Engineer: The target is a WGR domain-containing protein from an Anaerolineae bacterium, and the binder is a nanobody.

Target sequence: MQKVHQLSLINKDTRLPEQWEHLPKKFTSILFERVCPEKNENKFYWLAWQPTLIDDWAVVRIHGRKGGFQRVLSPTPFRSLAEAWPVIRRAIQVRVRRGYTVVGAHE

Starting nanobody: QVQLQESGGGLVQAGGSLRLSCAASRSIDDLDEMNWYRQPPGMQRELVATILSDGYIYYADSVKGRFTISRDRARNTVYLQMNSLKPEDTGVYYCNAIEDDDDLGAMYEYWGQGTQVTVSS

A model of the two together, with the target as the first chain:
Amino acid sequence: MQKVHQLSLINKDTRLPEQWEHLPKKFTSILFERVCPEKNENKFYWLAWQPTLIDDWAVVRIHGRKGGFQRVLSPTPFRSLAEAWPVIRRAIQVRVRRGYTVVGAHE
Amino acid sequence: QVQLQESGGGLVQAGGSLRLSCAASRSIDDLDEMNWYRQPPGMQRELVATILSDGYIYYADSVKGRFTISRDRARNTVYLQMNSLKPEDTGVYYCNAIEDDDDLGAMYEYWGQGTQVTVSS
Repeated sequence: MQKVHQLSLINKDTRLPEQWEHLPKKFTSILFERVCPEKNENKFYWLAWQPTLIDDWAVVRIHGRKGGFQRVLSPTPFRSLAEAWPVIRRAIQVRVRRGYTVVGAHE
Repeated sequence: QVQLQESGGGLVQAGGSLRLSCAASRSIDDLDEMNWYRQPPGMQRELVATILSDGYIYYADSVKGRFTISRDRARNTVYLQMNSLKPEDTGVYYCNAIEDDDDLGAMYEYWGQGTQVTVSS
């Protein structure tokens, strides 16, 4: 029986897309955008798994207004993509839930 | 703006326990991610534990099974319970939080000032 009475359960389209539910074989970056001219919204969100020049792989998060202001969070180092993936997956989930669209992804 | 204040550090014998607290100046329900980092003497800062707003918890391999991150929403506080402490756990422990504020269109990062943990052999 597929009976769902709660509004939170009815909104299943806010769930993480299947392609990002599991640790991918490779992941480099993903770019999200949310554009709504009516609300003067022209937002981007860049999420990456990058080596530093020296030693560490880190989660890199950059966001702001397309062609405008940018904010860069401190890189968050992890020993592996597998350990970083729940943080990356959560950031993807939040973007999807908030109506961002994927405009690019790199392995 | 969020201020984070760590407490609970100190000197402890190997095998002992400490509980660190990170008190936030605003509701931690507004924070998407809270982290504990540590900086051992002469080394770079490393992630120790993460708790996400949805309840996901991550531990570095070096502390799994010995450390527990938790939160008390009523007190706006995140804790790090550290058991079976080892000399290599020595360092300055920092609380960190990420606020993903969709209304402002920005993510904000906050750091505490740190609390010293020293584990003697």

What is the site like?

Analyst: It spans helices, strands and loops, with many arginines among its hydrophobic residues. The structures are models, so every effect on binding is predicted rather than measured. Numbering runs sequentially along each chain, without an antibody scheme.

Engineer: What does Asp54Ser/Tyr56Asn/Tyr108Lys do to the nanobody?

Analyst: In CDR2, Asp54 grazes target Arg90 and Tyr56 rests on target Pro86, while CDR3's Tyr108 lies against target Arg71. Predicted affinity falls sharply. No reliable pose emerges, perhaps because aromatic packing is lost, though no single replacement can be blamed.

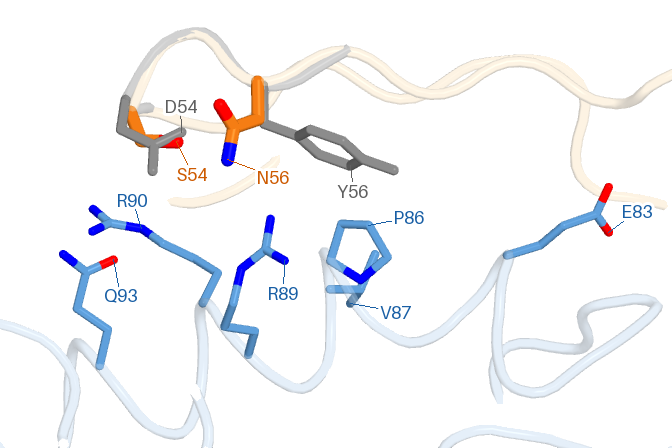
Tyr56Asn and Asp54Ser overlaid on the earlier pose near target Pro86 and Arg90, with old side chains gray, new ones orange and target residues blue. The close-ups each come from a single predicted structure, whose polar contacts are dashed; some don't hold up in repeat predictions, and the text doesn't count them.

Engineer: And Tyr56Val alone?

Analyst: This replaces the ring on target Pro86, and the variant ranks worse than the start. Its placement is uncertain, but short, branched valine probably cannot cover the surface a ring does.

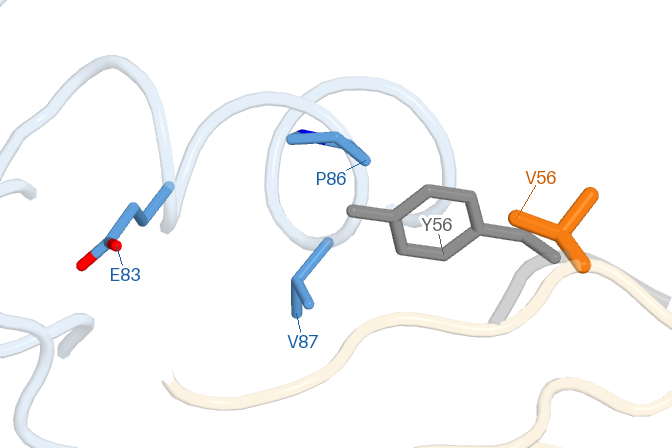
Tyr56Val overlaid on the earlier pose, beside target Glu83, Pro86 and Val87.

Engineer: What about Tyr56Asn/Gly105Asn/Tyr108Lys?

Analyst: The tyrosines contact target Pro86 and Arg71, and Gly105 in CDR3 skims target Lys43 and His63. The combination is computed to be strongly unfavorable, with no dependable pose. It shares both tyrosine replacements with the first variant, which casts suspicion on them without clearing Asn105.

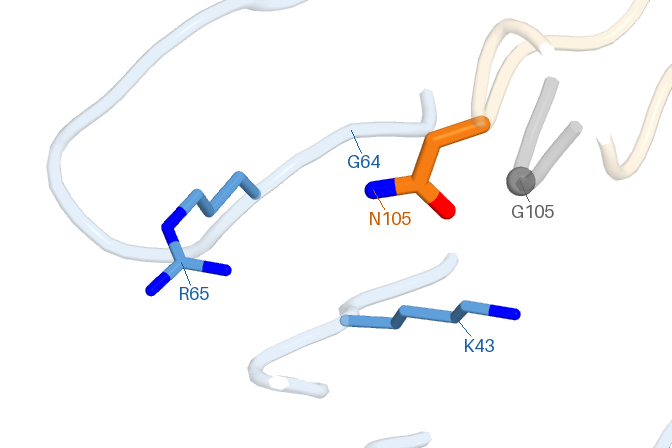
Gly105Asn overlaid on the earlier pose, near target Lys43, Gly64 and Arg65.

Engineer: How does Asp102Trp fare?

Analyst: Asp102 in CDR3 forms a salt bridge with target Arg34, makes a backbone hydrogen bond with target Lys43 and leans on target Arg98. The replacement is predicted to impair binding, so the start remains the best design so far. The new contacts are unresolved; tryptophan may be too bulky here.

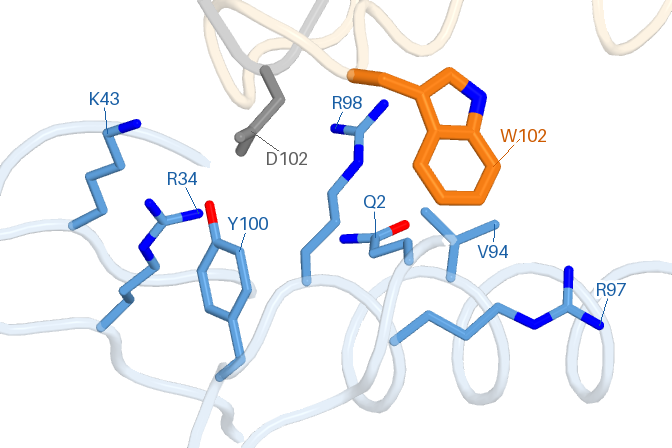
Asp102Trp among target Arg34, Lys43 and Arg98.

Engineer: What happens with Ala106Ile?

Analyst: Ala106 in CDR3 only brushes target His63. Predicted affinity rises, making this the best design so far. Ile106 reaches target Arg71, and the larger hydrocarbon side chain probably helps by covering the nonpolar stem of that arginine.

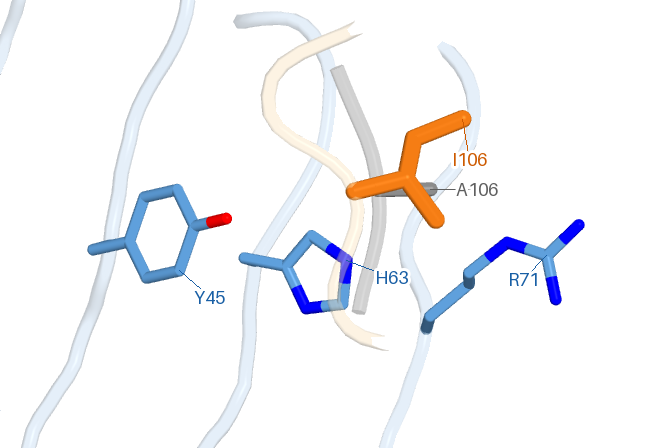
Ala106Ile with target Tyr45, His63 and Arg71.

Engineer: With Ile106 carried forward, what does Tyr56Leu/Ile98Leu/Asp101Gly do?

Analyst: Tyr56 now hydrogen-bonds to the backbone of target Glu83 besides touching Pro86. In CDR3, Ile98 sits against target Leu73 and Asp101 grazes target Arg98. The variant ranks far worse and cannot be placed reliably. The leucines retain hydrophobicity, so shape may matter, or glycine may loosen the loop.

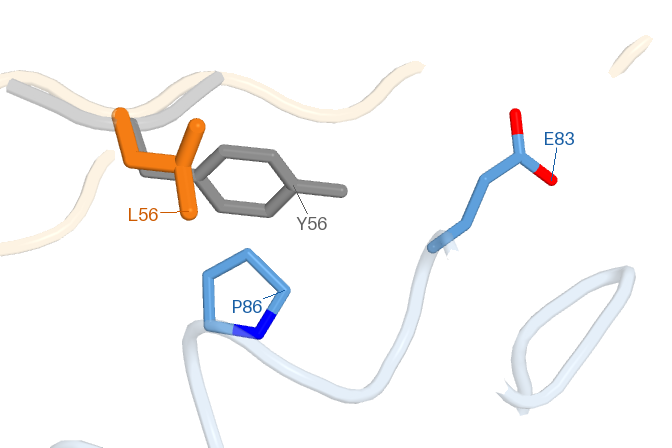
Tyr56Leu overlaid on the earlier pose, beside target Glu83 and Pro86.

Engineer: And Asp100Asn/Gly105Pro/Met107Glu, all in CDR3?

Analyst: Asp100 forms salt bridges with target Arg95 and Arg98. Gly105 lightly touches target Lys43, His63 and Tyr100, while Met107 nestles among target Tyr45, Arg61, His63 and Leu73. The modelled interaction gets weaker.

Asn100 hydrogen-bonds to target Arg95 and touches Val94, but both salt bridges go. Pro105 meets target Tyr100, and Glu107 pairs with target Arg95 and hydrogen-bonds to Tyr45. Ile106 moves from target Arg71 to His63. The new contacts may not repay the lost charge at binder position 100 or the cost of putting a carboxylate in methionine's place.

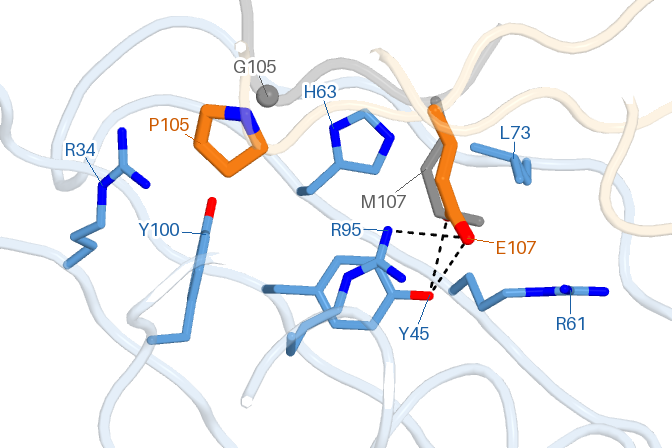
Met107Glu and Gly105Pro with target Tyr45, His63, Leu73, Arg95 and Tyr100.

Engineer: What about Tyr56Phe?

Analyst: This removes the hydroxyl from the tyrosine that contacts target Pro86 and the Glu83 backbone. Predicted affinity rises sharply, and Phe56 joins Ile106 in the best design so far. The ring now lies against target Arg90. Binder Tyr58 takes over the bond to the Glu83 backbone, binder Asp61 gains a backbone hydrogen bond with the same residue, and binder Leu47 meets target Phe78. Keeping the ring without its hydroxyl plausibly lets this whole face settle more closely.

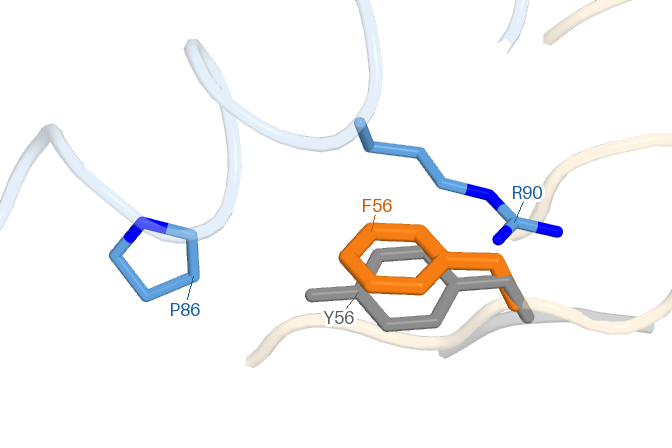
Tyr56Phe near target Pro86 and Arg90, with the old binder overlaid on the new pose.

Engineer: From there, what does Ile98Val/Asp100Glu/Ile106Ala do?

Analyst: Ile98 touches target Leu73, Asp100 pairs with target Arg95 and Arg98, and Ile106 contacts target Phe69 and Arg71. The variant ranks about the same and is not kept. Val98 and Glu100 preserve their predecessors' contacts, and Ala106 still touches Phe69. Binder Met107 and Tyr108 pick up contacts with target Arg71, which may offset the smaller side chain at 106.

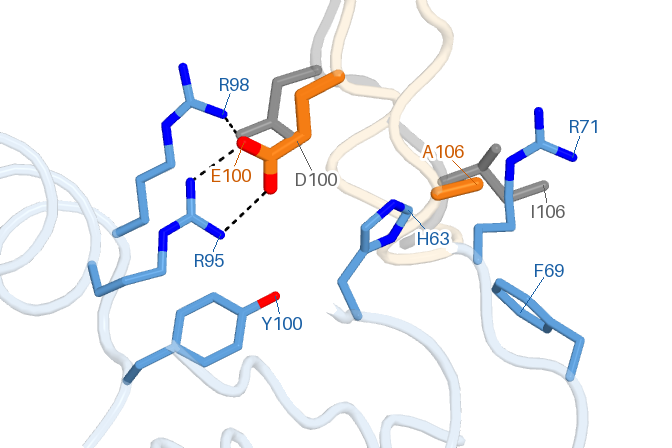
Asp100Glu and Ile106Ala with target Phe69, Arg71, Arg95 and Arg98.

Engineer: How about Ile98Gln?

Analyst: Ile98 makes a hydrophobic contact with target Leu73. The replacement is predicted to impair binding severely, leaving no trustworthy pose. Since valine keeps that contact in the previous variant, the position seems to suit a nonpolar, beta-branched side chain more than a polar amide.

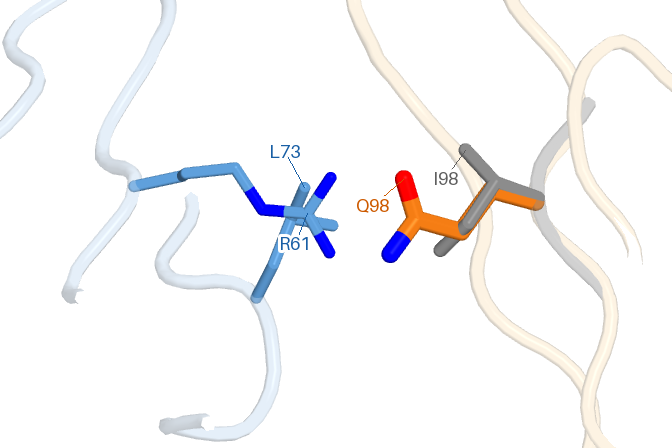
Ile98Gln overlaid on the earlier pose, near target Arg61 and Leu73.

Engineer: And Asp100Tyr?

Analyst: Asp100 bridges target Arg95 and Arg98. The modelled interaction gets much weaker. The new tyrosine makes only a backbone hydrogen bond with Arg98, the pose shifts, and binder Tyr58 and Asp61 lose their hydrogen bonds with target Glu83. An acid here probably anchors the nanobody's orientation.

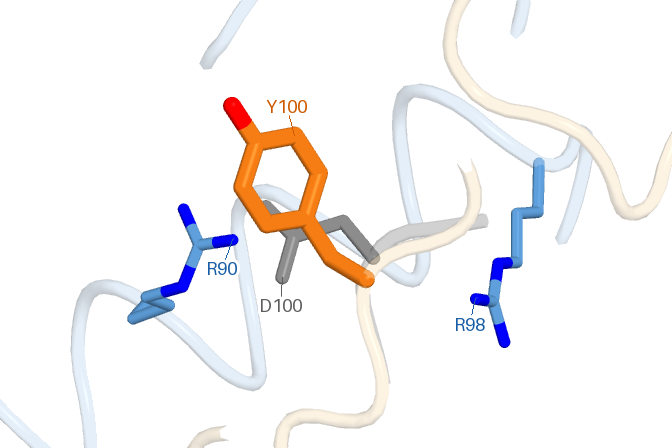
Asp100Tyr near target Arg90 and Arg98, with the old binder overlaid on the new pose.

Engineer: What comes of Glu33Asp/Leu52Ser/Asp100Glu?

Analyst: Glu33 in CDR1 pairs with target Arg61, Leu52 in CDR2 rests on target Arg90, and Asp100 holds target Arg95 and Arg98. The set is computed to be favorable, and all three enter the best design so far. Asp33 now forms a salt bridge with Arg90, Ser52 hydrogen-bonds to it, and Glu100 keeps both bridges. Polar partners for the charged tip of Arg90 may explain the gain, although no replacement is isolated.

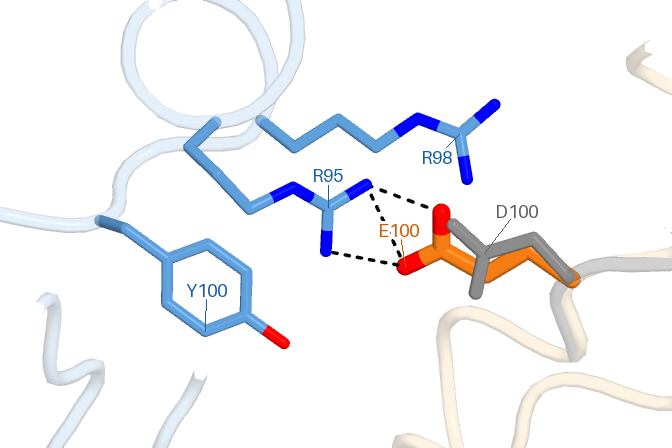
Asp100Glu with target Arg95, Arg98 and Tyr100.

Engineer: What does Asp102Leu do on that background?

Analyst: Here Asp102 has salt bridges with target Arg34 and Lys43. Predicted affinity is essentially unchanged, and aspartate stays. Leucine retains the backbone hydrogen bond with Lys43 and leans on target Arg98, so packing apparently can substitute for charge. That fits bulk being tryptophan's problem.

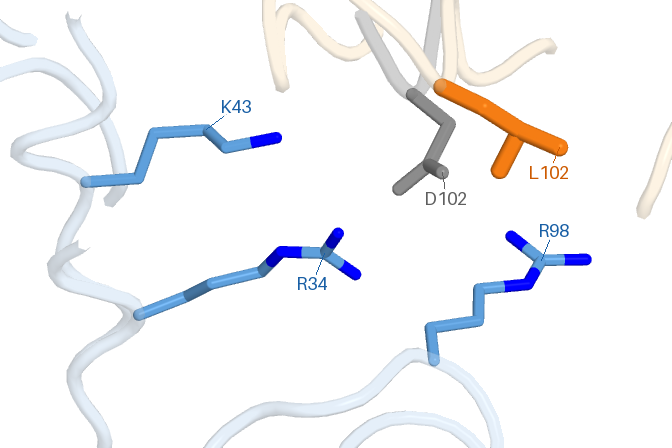
Asp102Leu among target Arg34, Lys43 and Arg98.

Engineer: And Ser52Arg?

Analyst: Ser52 hydrogen-bonds to target Arg90. The variant ranks far worse. The nanobody adopts a different pose, where Arg52 merely grazes target Lys12, Asp13 and Thr14. A long, positive side chain probably crowds and repels Arg90, which neutral leucine and serine can both sit beside.

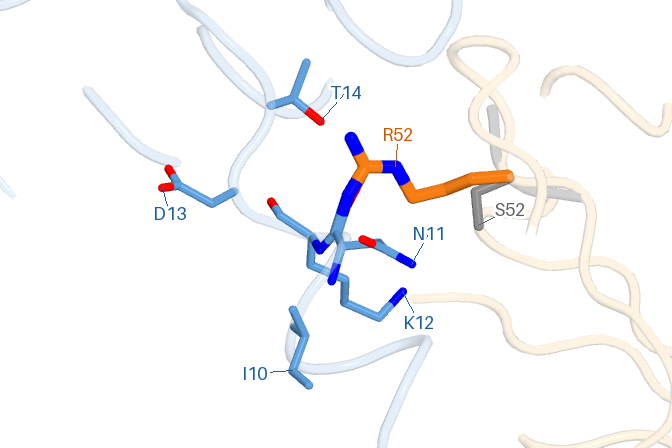
Ser52Arg near target Lys12, Asp13 and Thr14, with the old binder overlaid on the new pose.

Engineer: How does Tyr108Trp compare?

Analyst: Tyr108 has only a glancing contact with target Arg71 at this stage. The replacement is computed to be about neutral and is not adopted. Tryptophan lies against Arg71, binder Asp54 contacts target Arg97, and binder Asp102 pairs with target Arg98. These added contacts do not explain the unchanged ranking.

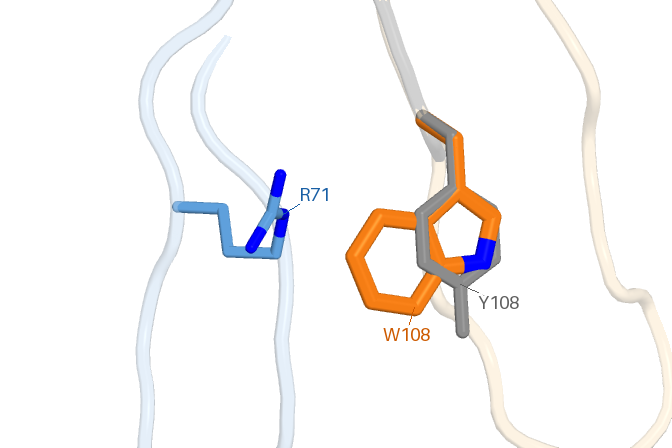
Tyr108Trp beside target Arg71.

Engineer: What about Asp32Phe?

Analyst: Asp32 in CDR1 forms a salt bridge with target Arg98. The modelled interaction stays about as strong, so aspartate remains. Phenylalanine settles against target Arg90 and Val94, seemingly trading a charge pair for packing of similar value.

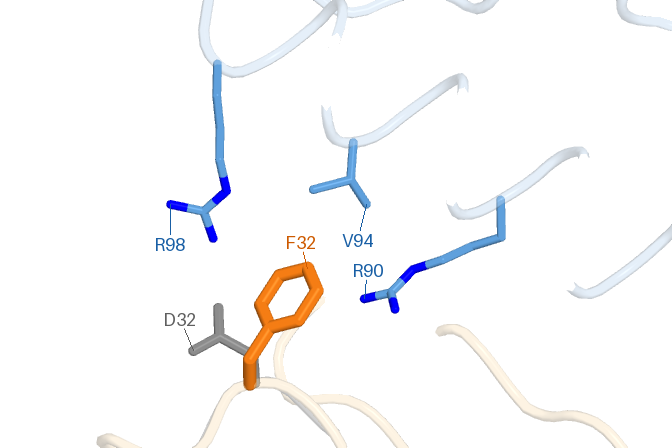
Asp32Phe with target Arg90, Val94 and Arg98.

Engineer: Which design ranks best overall?

Analyst: The one carrying Glu33Asp/Leu52Ser/Tyr56Phe/Asp100Glu/Ala106Ile. It ranks far better than the start, and its interface is predicted with confidence.

Final sequence: QVQLQESGGGLVQAGGSLRLSCAASRSIDDLDDMNWYRQPPGMQRELVATISSDGFIYYADSVKGRFTISRDRARNTVYLQMNSLKPEDTGVYYCNAIEEDDDLGIMYEYWGQGTQVTVSS

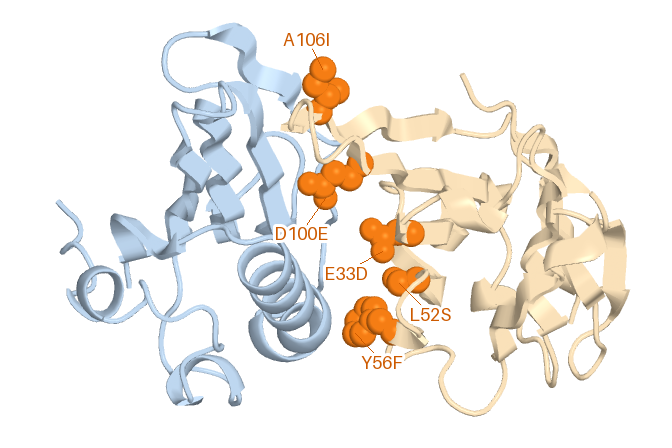
The final complex, with the target pale blue, the binder pale orange and side chains that differ from the start as orange spheres.

Engineer: So what does this target want from a binder?

Analyst: The predictions favor acidic and small polar partners for its helical arginines. Binder position 100 calls for aspartate or glutamate facing target Arg95 and Arg98, while Asp33 and Ser52, favored as part of a set, engage target Arg90.

They also favor well-fitted nonpolar side chains: Phe56 against target Pro86 and Arg90, and isoleucine or perhaps valine at 98. Ile106 near target Phe69 and Arg71 helps on its own, though alanine is tolerated in one combination. Binder Tyr58 on target Phe78, Met107 among target Tyr45, His63 and Leu73, and Glu109 on target Ser74 also carry the modelled interface, but none is varied alone. Binder positions 32, 102 and 108 allow some latitude.

The predictions argue against removing the ring at binder position 56, or placing glutamine at 98, tyrosine at 100, tryptophan at 102 or arginine at 52.